# A helical minibinder against FlgN

The target was the flagellar protein FlgN from a Poribacteria bacterium, possibly just one domain of it. Its site was a long, mostly helical surface, with hydrophobic side chains running between charged and polar ones.

Target sequence: MEKDLNLLRNLIEVAHQQTGLMLQAVEAEETKTLLRLLKGREAILSRIAKLMREIDEIPADILNRLRVIAKLNQTLLRGIGLKRREIAEIMAKNDIAGKMASKYKGEKGETFPMFIDISVG

Starting binder, 89 residues: MIDVFFEFRDAFRRFVARLESSGSFSLADVLYLAEFASDFYDDYILKELRRRRRRDDDDDDDDDDDDDDEVEKRIEKKAEKFSQFDARR

This is the structural model for those sequences.
């Protein structure tokens, strides 16, 4: 019990640090770093979820730390959304240029996957 | 019985493996994945905080139980959607 709570505190601290580093990677457009952090954070959050299911009463200090992560995660979501919107606008400009070039060449049609809107496969 | 969180984890890990094995992934790809995952974690963490929140009144916990069932179903739908797009027909 006490050993599990100490592990949980450590994992939460790591997740908090990872979330902050992810926000920095989004702003800096560091693609490989962001992917690495995303993978690492998933692994840490999985361990947190497992431990929390095995613990009946979680101390308030741990819950408060989770609230801090949730707030930072919401900030991360806003930063991601802004960056995605910025990229979508750039792609829209390039798509207009591409459509004009395609009409000149006689080619048509780029297809986007619904969830990967700027990578064509 | 598999928790919806771990269903999402498994789908996420498969998606990442495909992205990495493709050899060419863009910032937009990773941002999209990061948004999906972070949105899922936002719902999950808030659900857990509400389940475990203590207040002066015990009655608040009972009300949260009803809302928790609906939130869990929403989380489950998100995990299923993510898996379906990863699978590609």
């Amino acid at each position: 019990m006490e050993k599990d709570l100490n592990l949980l505190r450590n994992l939460i601290e790591v997740a908090h640090q990872q979330t902050g580093l992810m926000l920095q990677a989004v702003e800096a457009e560091e693609t490989k770093t962001l992917l690495r952090l995303l993978k690492g954070r998933e692994a840490i959050l999985s361990r947190i979820a497992k431990l929390m299911r095995e613990i009946d009463e979680i101390p308030a200090d741990i819950l408060n730390r989770l609230r801090v992560i949730a707030k930072l995660n919401q900030t991360l979501l806003r930063g991601i959304g802004l960056k995605r919107r910025e990229i979508a606008e750039i792609m829209a400009k390039n798509d207009i240029a591409g459509k004009m070039a395609s009409k000149y060449k006689g080619e048509k049609g780029e297809t986007f996957p619904m969830f990967i809107d700027i990578s064509v496969g | 019985m598999i928790d919806v969180f771990f269903e999402f984890r498994d789908a996420f890990r498969r998606f990442v493996a495909r992205l990495e094995s493709s050899g060419s992934f863009s910032l937009a790809d990773v941002l999209y994945l990061a948004e999906f995952a972070s949105d899922f974690y936002d719902d999950y963490i808030l659900k857990e905080l509400r389940r475990r929140r203590r207040r002066d009144d015990d009655d608040d916990d009972d009300d949260d139980d009803d809302d928790d069932d609906e939130v869990e179903k929403r989380i489950e739908k998100k995990a299923e959607k993510f898996s379906q797009f990863d699978a590609r027909r």

None of these binders was made or assayed, so every structure and outcome here is a prediction. In the starting model, the binder's second helix lay along the site, with its first helix alongside. Each candidate was built from, and compared with, the incumbent, the best design up to that point.

## Along the second helix

The Y41Q candidate performed about like the incumbent in silico and was not kept. The binder's tyrosine, midway along the second helix, had rested against target R41 and L45. Glutamine stayed against L45 and hydrogen-bonded to R41, while binder D42 lost its hydrogen bond to target Q74. The aromatic ring itself seemed dispensable.

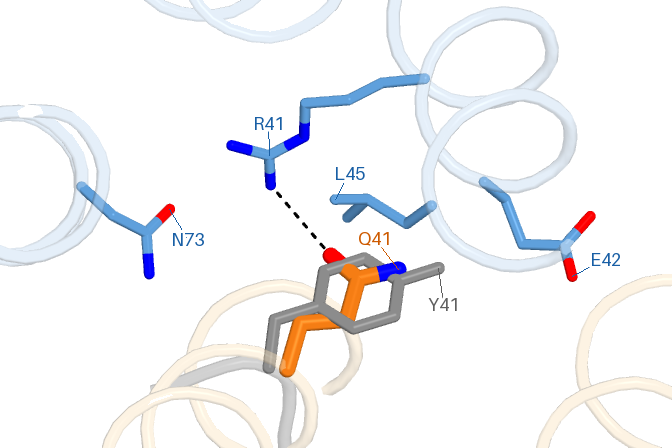
Y41Q beside target R41, E42, L45 and N73, with the old side chain gray, the new one orange and target residues blue. Dashes in these pictures mark polar contacts in a single prediction; the text follows the consensus of the predictions, so the two can differ.

R52A also came out level in silico, leaving the incumbent in place. The arginine had hydrogen-bonded to the backbone of target M52 and I55 and lain against M52, I58 and L63. Alanine retained only the L63 contact, but neighboring binder R51 took over both backbone bonds, which may have covered the loss.

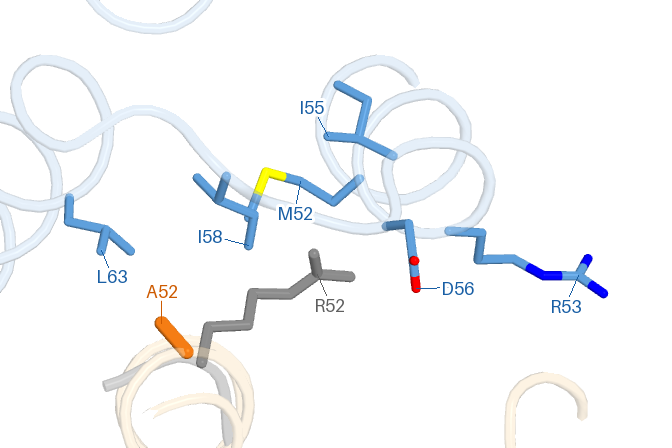
R52A with target M52, I55, I58 and L63.

With L31F, the candidate underperformed in silico. The leucine, early in the second helix, had sat among target V26, I80, K83 and R84. Phenylalanine gave up I80 and reached target L34 and I87, and binder A34 also met L34. The broader contact bought nothing, perhaps because a rigid ring fitted this hollow less well than a branched chain.

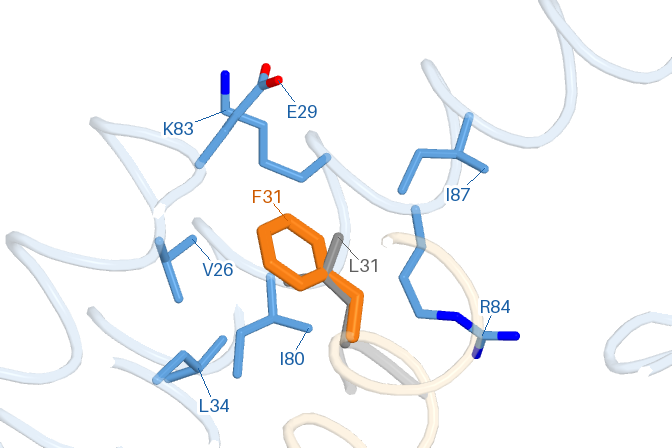
L31F among target V26, L34, I80, K83, R84 and I87.

Pairing V30L with R52H gave a candidate that underperformed the incumbent in silico. The valine had nestled against target T31, L34 and L35, and the longer leucine lost L34. Histidine kept target I58 and L63 but lacked the arginine's backbone hydrogen bonds and its contact with M52. Either swap, or both, could have been responsible.

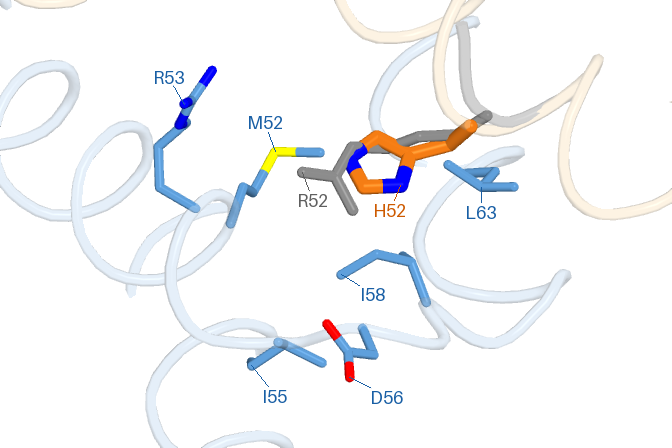
R52H near target M52, I55, I58 and L63.

V30F and L31H together underperformed in silico by a wide margin. The binder could no longer be placed reliably on the target, so there were no new contacts to interpret. A bulky ring and a polar ring had replaced adjacent aliphatic side chains, plausibly spoiling the fit around target V26, L34, L35 and I80, though their effects could not be separated.

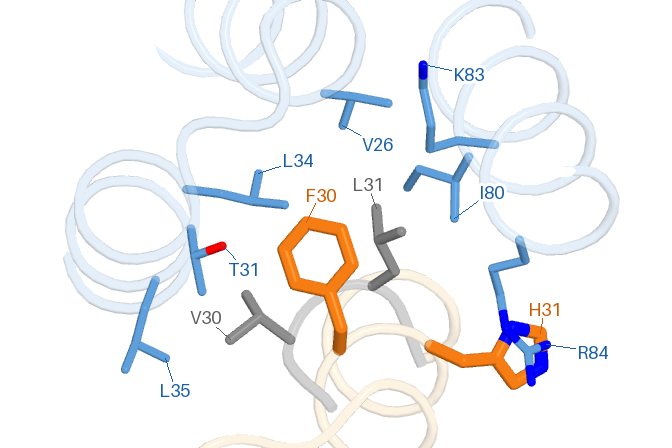
V30F and L31H laid onto the earlier design's pose, with target V26, T31, L34, L35, I80, K83 and R84.

The single swap V30S underperformed in silico. Where valine had fitted against target T31, L34 and L35, serine only grazed T31, L34 and L38. Binder A34 gained contact with target L34, and binder D42 lost its bond to target Q74. A small hydroxyl side chain probably left this largely nonpolar patch poorly covered.

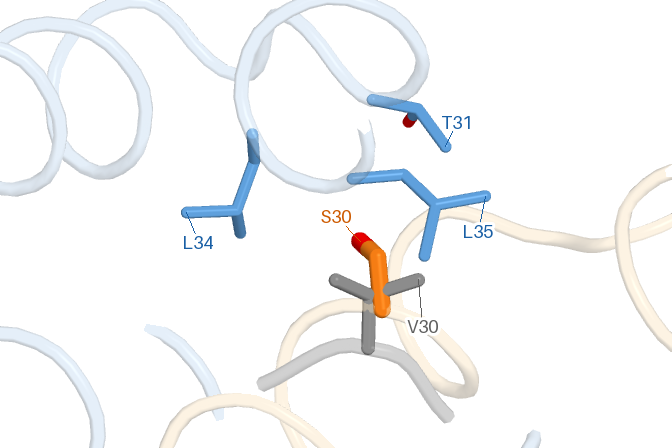
V30S facing target T31, L34 and L35.

L49I made no appreciable difference in silico and was set aside. Isoleucine kept the leucine's contacts with target L66 and R67 but lost L63, and binder D56 came close to the similarly charged target E57. This later part of the helix apparently tolerated a change in branching.

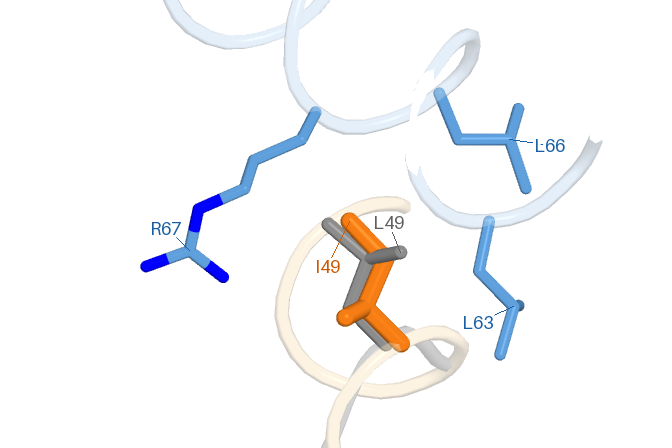
L49I against target L63, L66 and R67.

The I45S candidate roughly matched the incumbent in silico without replacing it. Isoleucine had only brushed target L66, I69 and A70, and serine just skimmed A70. Binder Y44 also lost contact with target A49. With so little packing at position 45, there was presumably little to forfeit.

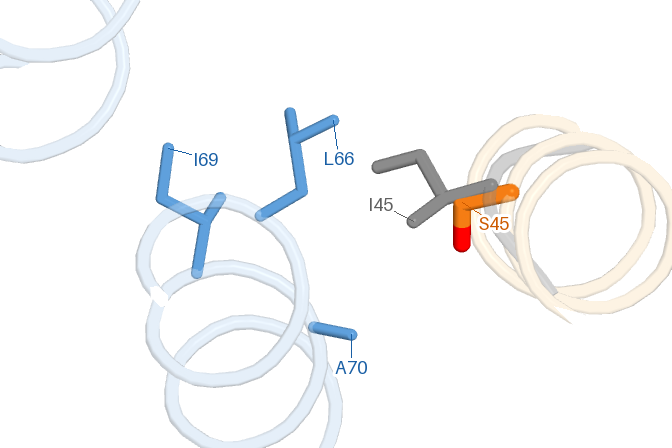
I45S near target L66, I69 and A70.

Y32M was neutral in silico and was not carried forward. The tyrosine had leaned on target R84, which methionine scarcely reached. Far along the helix, binder R55 gained a salt bridge and a backbone hydrogen bond with target D56. Either these offset the loss or the ring had contributed little.

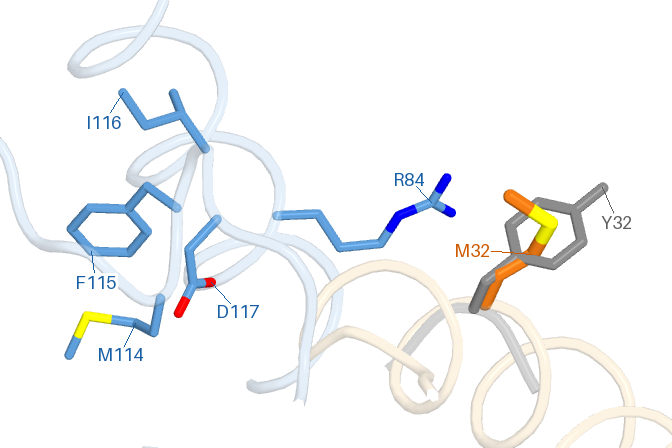
Y32M with target R84, M114, F115, I116 and D117.

When Y41K was tried, it underperformed in silico. Lysine preserved the contact with target L45 but lost the one with target R41. Both tyrosine and glutamine had engaged that arginine without bringing a charge, so the likely problem was a positive side chain beside it that offered no such interaction.

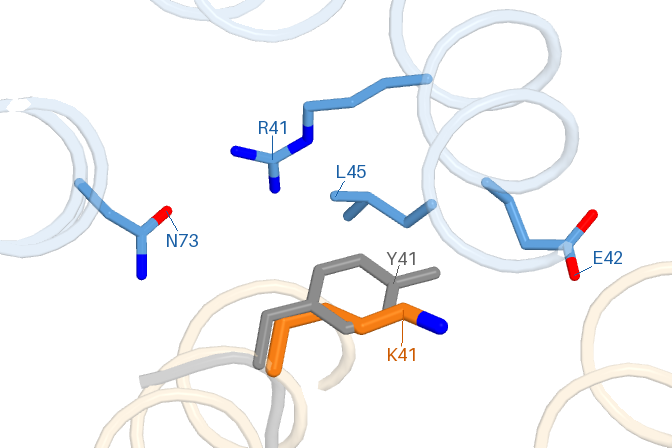
Y41K beside target R41, E42, L45 and N73.

## The first helix and the center of the site

The candidate carrying F5M and R13L, both in the first helix, underperformed in silico. Phenylalanine had covered target S46 and A49, whereas methionine met only A49. The arginine had formed a salt bridge with target E42, which leucine hardly touched. Binder Y41 gained a hydrogen bond to that glutamate, and binder L33 lost contact with target L38. Losing the charge pair was a plausible cost, but neither swap was tested alone.

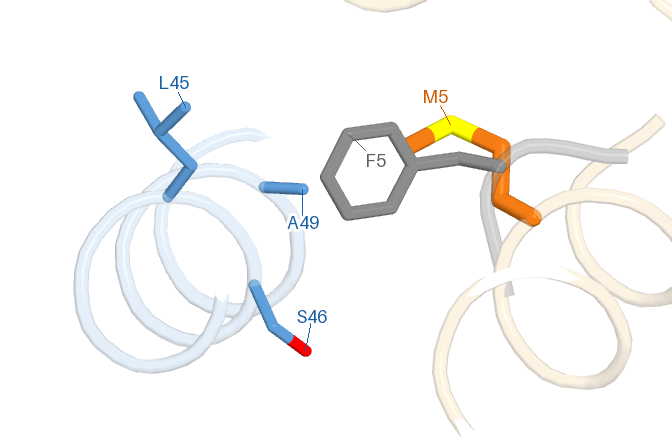
F5M beside target L45, S46 and A49.

A34M, back on the second helix, underperformed the incumbent in silico. Alanine had touched only target L38, while methionine also extended to M22, L34, L76 and I80. The contacts alone did not explain the result. One possibility is that a small residue here let the helix settle closely against the target.

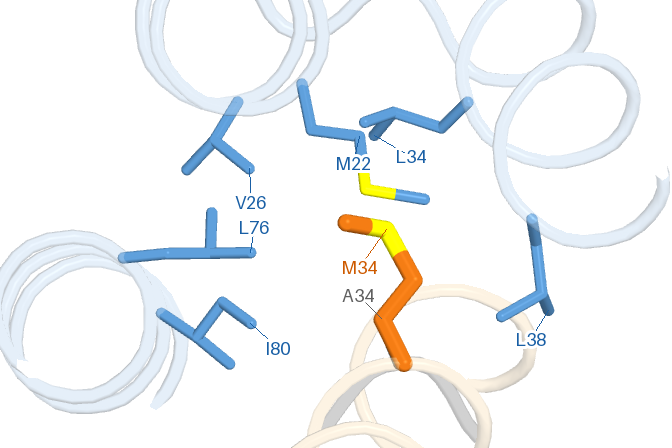
A34M among target M22, V26, L34, L38, L76 and I80.

D42Q outperformed the incumbent in silico and took its place. The aspartate had hydrogen-bonded to target Q74. Glutamine instead lay against target A70 and hydrogen-bonded both to its backbone and to target N73. Longer and uncharged, glutamine can donate hydrogen bonds as well as accept them, which probably suited this neutral stretch of target helix.

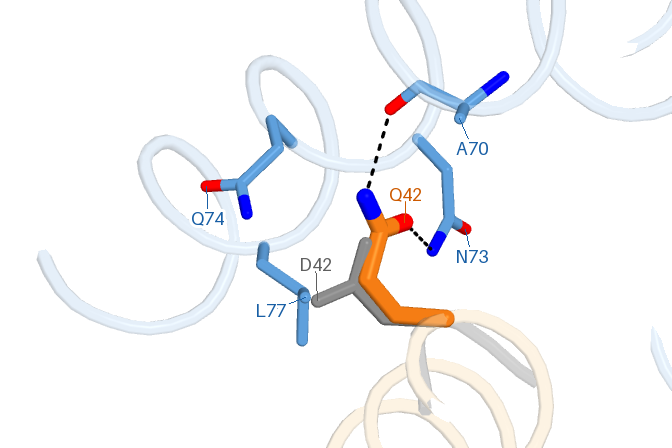
D42Q with target A70, N73, Q74 and L77.

Added to D42Q, the pair F6Q and D56R outperformed the incumbent in silico, and both swaps were carried forward. Binder F6 had rested on target K50 and binder D56 had grazed target I58, yet neither replacement made a lasting target contact. Elsewhere, binder Y41 gained a hydrogen bond to target E42, and binder I45 settled against target L66. The salt bridge from binder D3 to target R53 disappeared, as did the packing of binder F5 and R9 against target L45 and E42, respectively. These mixed changes gave no clear explanation, and neither swap could be credited alone.

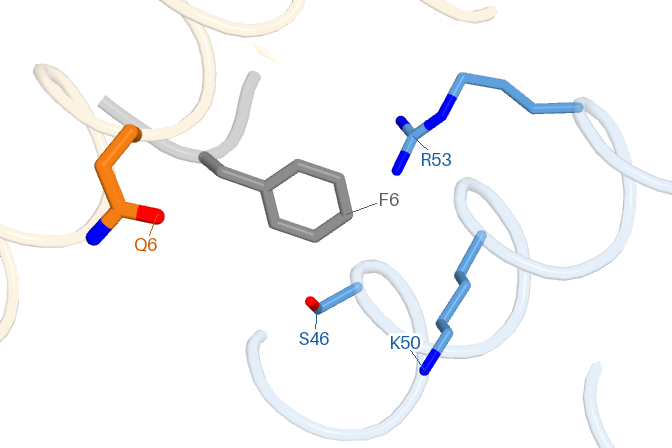
F6Q near target S46, K50 and R53.

## The ends of the site and its surroundings

Combining V30K with R53E produced a candidate that greatly underperformed in silico. Lysine hydrogen-bonded to target T31 and kept contact with T31 and L35, but lost L34, while binder F25 in the adjacent loop came away from target T31 and K32. At the other end, the new glutamate formed a salt bridge with target R67, where the incumbent's arginine had held no stable contact. A charge on the nonpolar patch seemed the likelier cause, given the result with V30S, although the pairing left that unproven.

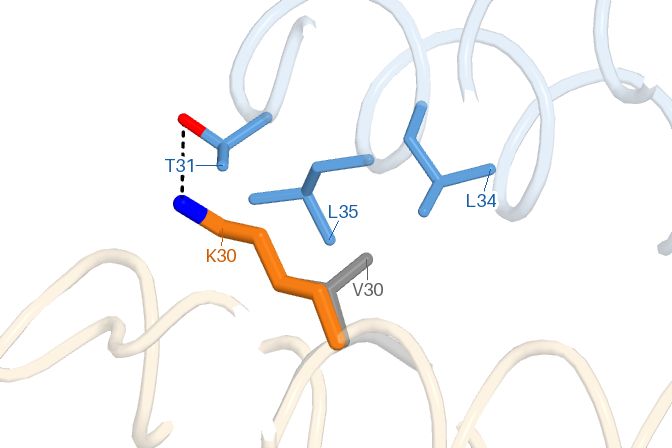
V30K facing target T31, L34 and L35.

S21R left performance essentially unchanged in silico, and the incumbent stayed. Neither side chain, at the end of the first helix, engaged the target consistently. Binder F5 lost its packing against target S46, and binder E35 its packing against target R84, at no evident cost.

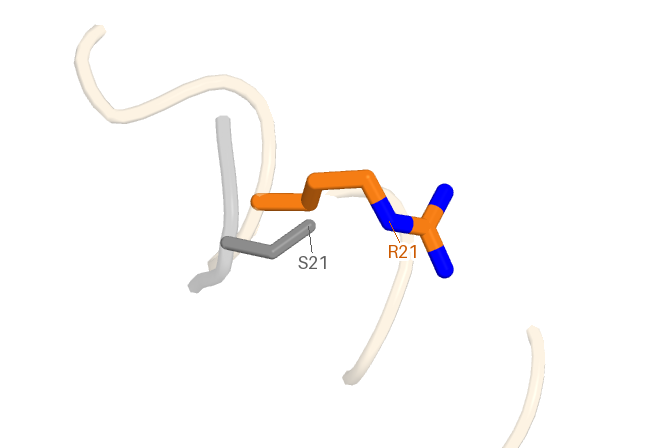
S21R, with no target residue close enough to be drawn.

Q84A with F85L, in the third helix, ran even with the incumbent in silico and was not adopted. Neither position held a steady target contact before or after, which probably explained the indifference. Binder R53 moved near the likewise positive target R67, and binder F5 lost contact with target S46.

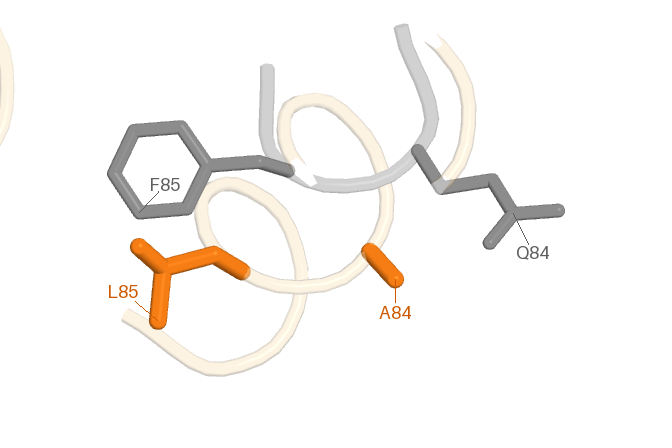
Q84A and F85L, with the old binder laid onto the new pose and no target residue near enough to be drawn.

The E48L candidate underperformed in silico. Leucine lay against target M52, just as glutamate had. However, binder I45 lost target L66 and binder R52 lost its hydrogen bond to the backbone of target D56, although binder R9 regained packing against target E42. The extra hydrophobicity found no new partner and may have unsettled this end of the helix.

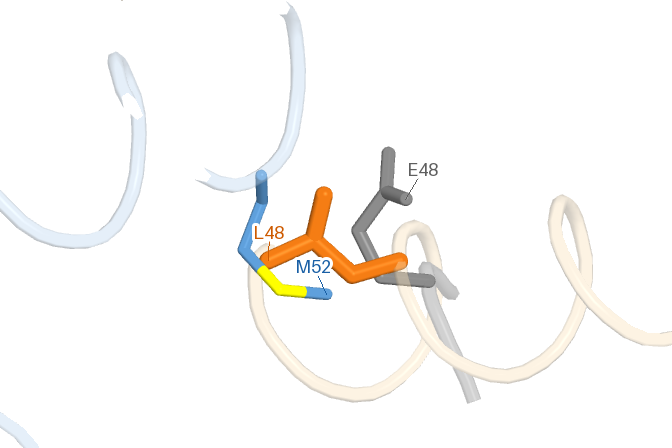
E48L against target M52.

## The whole interface

The best design carried F6Q, D42Q and D56R. It outperformed the starting binder in silico, and its interface was predicted with confidence.

Final sequence: MIDVFQEFRDAFRRFVARLESSGSFSLADVLYLAEFASDFYQDYILKELRRRRRRRDDDDDDDDDDDDDEVEKRIEKKAEKFSQFDARR

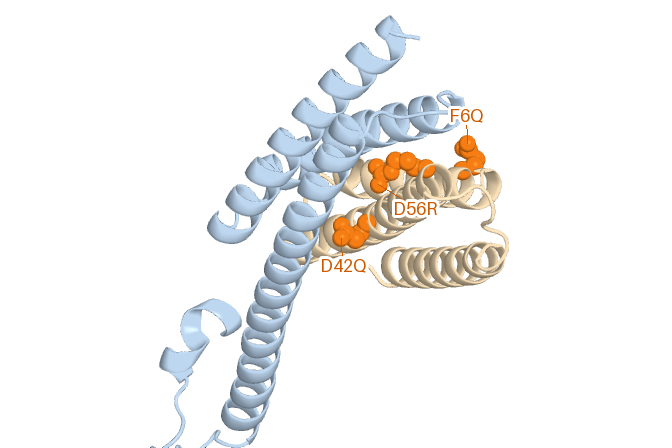
The final complex, with the target pale blue, the binder pale orange and the side chains that differ from the start as orange spheres.

The predictions favored a long binder helix with closely fitted aliphatic side chains near its start: V30 against target T31, L34 and L35, L31 beside target V26 and I80, and a small A34 over target L38. At the center, they favored glutamine at binder position 42, bonding to target A70 and N73, and an uncharged tyrosine or glutamine at 41. Farther along, glutamate was preferred to leucine at 48, while positions 45, 49 and 52 each tolerated the single swap tried there.

Around this core, the final model had binder F5, F12 and F25 covering target surface, and salt bridges from binder R9, E20 and E35 to target E42, K39 and R84, respectively. None of these was tested in isolation.

The predictions disfavored extra bulk at binder positions 31 and 34, serine at 30 and a positive charge at 41. Every paired swap that replaced V30 also fared worse, as did replacing F5 and R13 together. Overall, the modelled target rewarded matching shape and well-placed hydrogen bonds more than simply touching additional residues.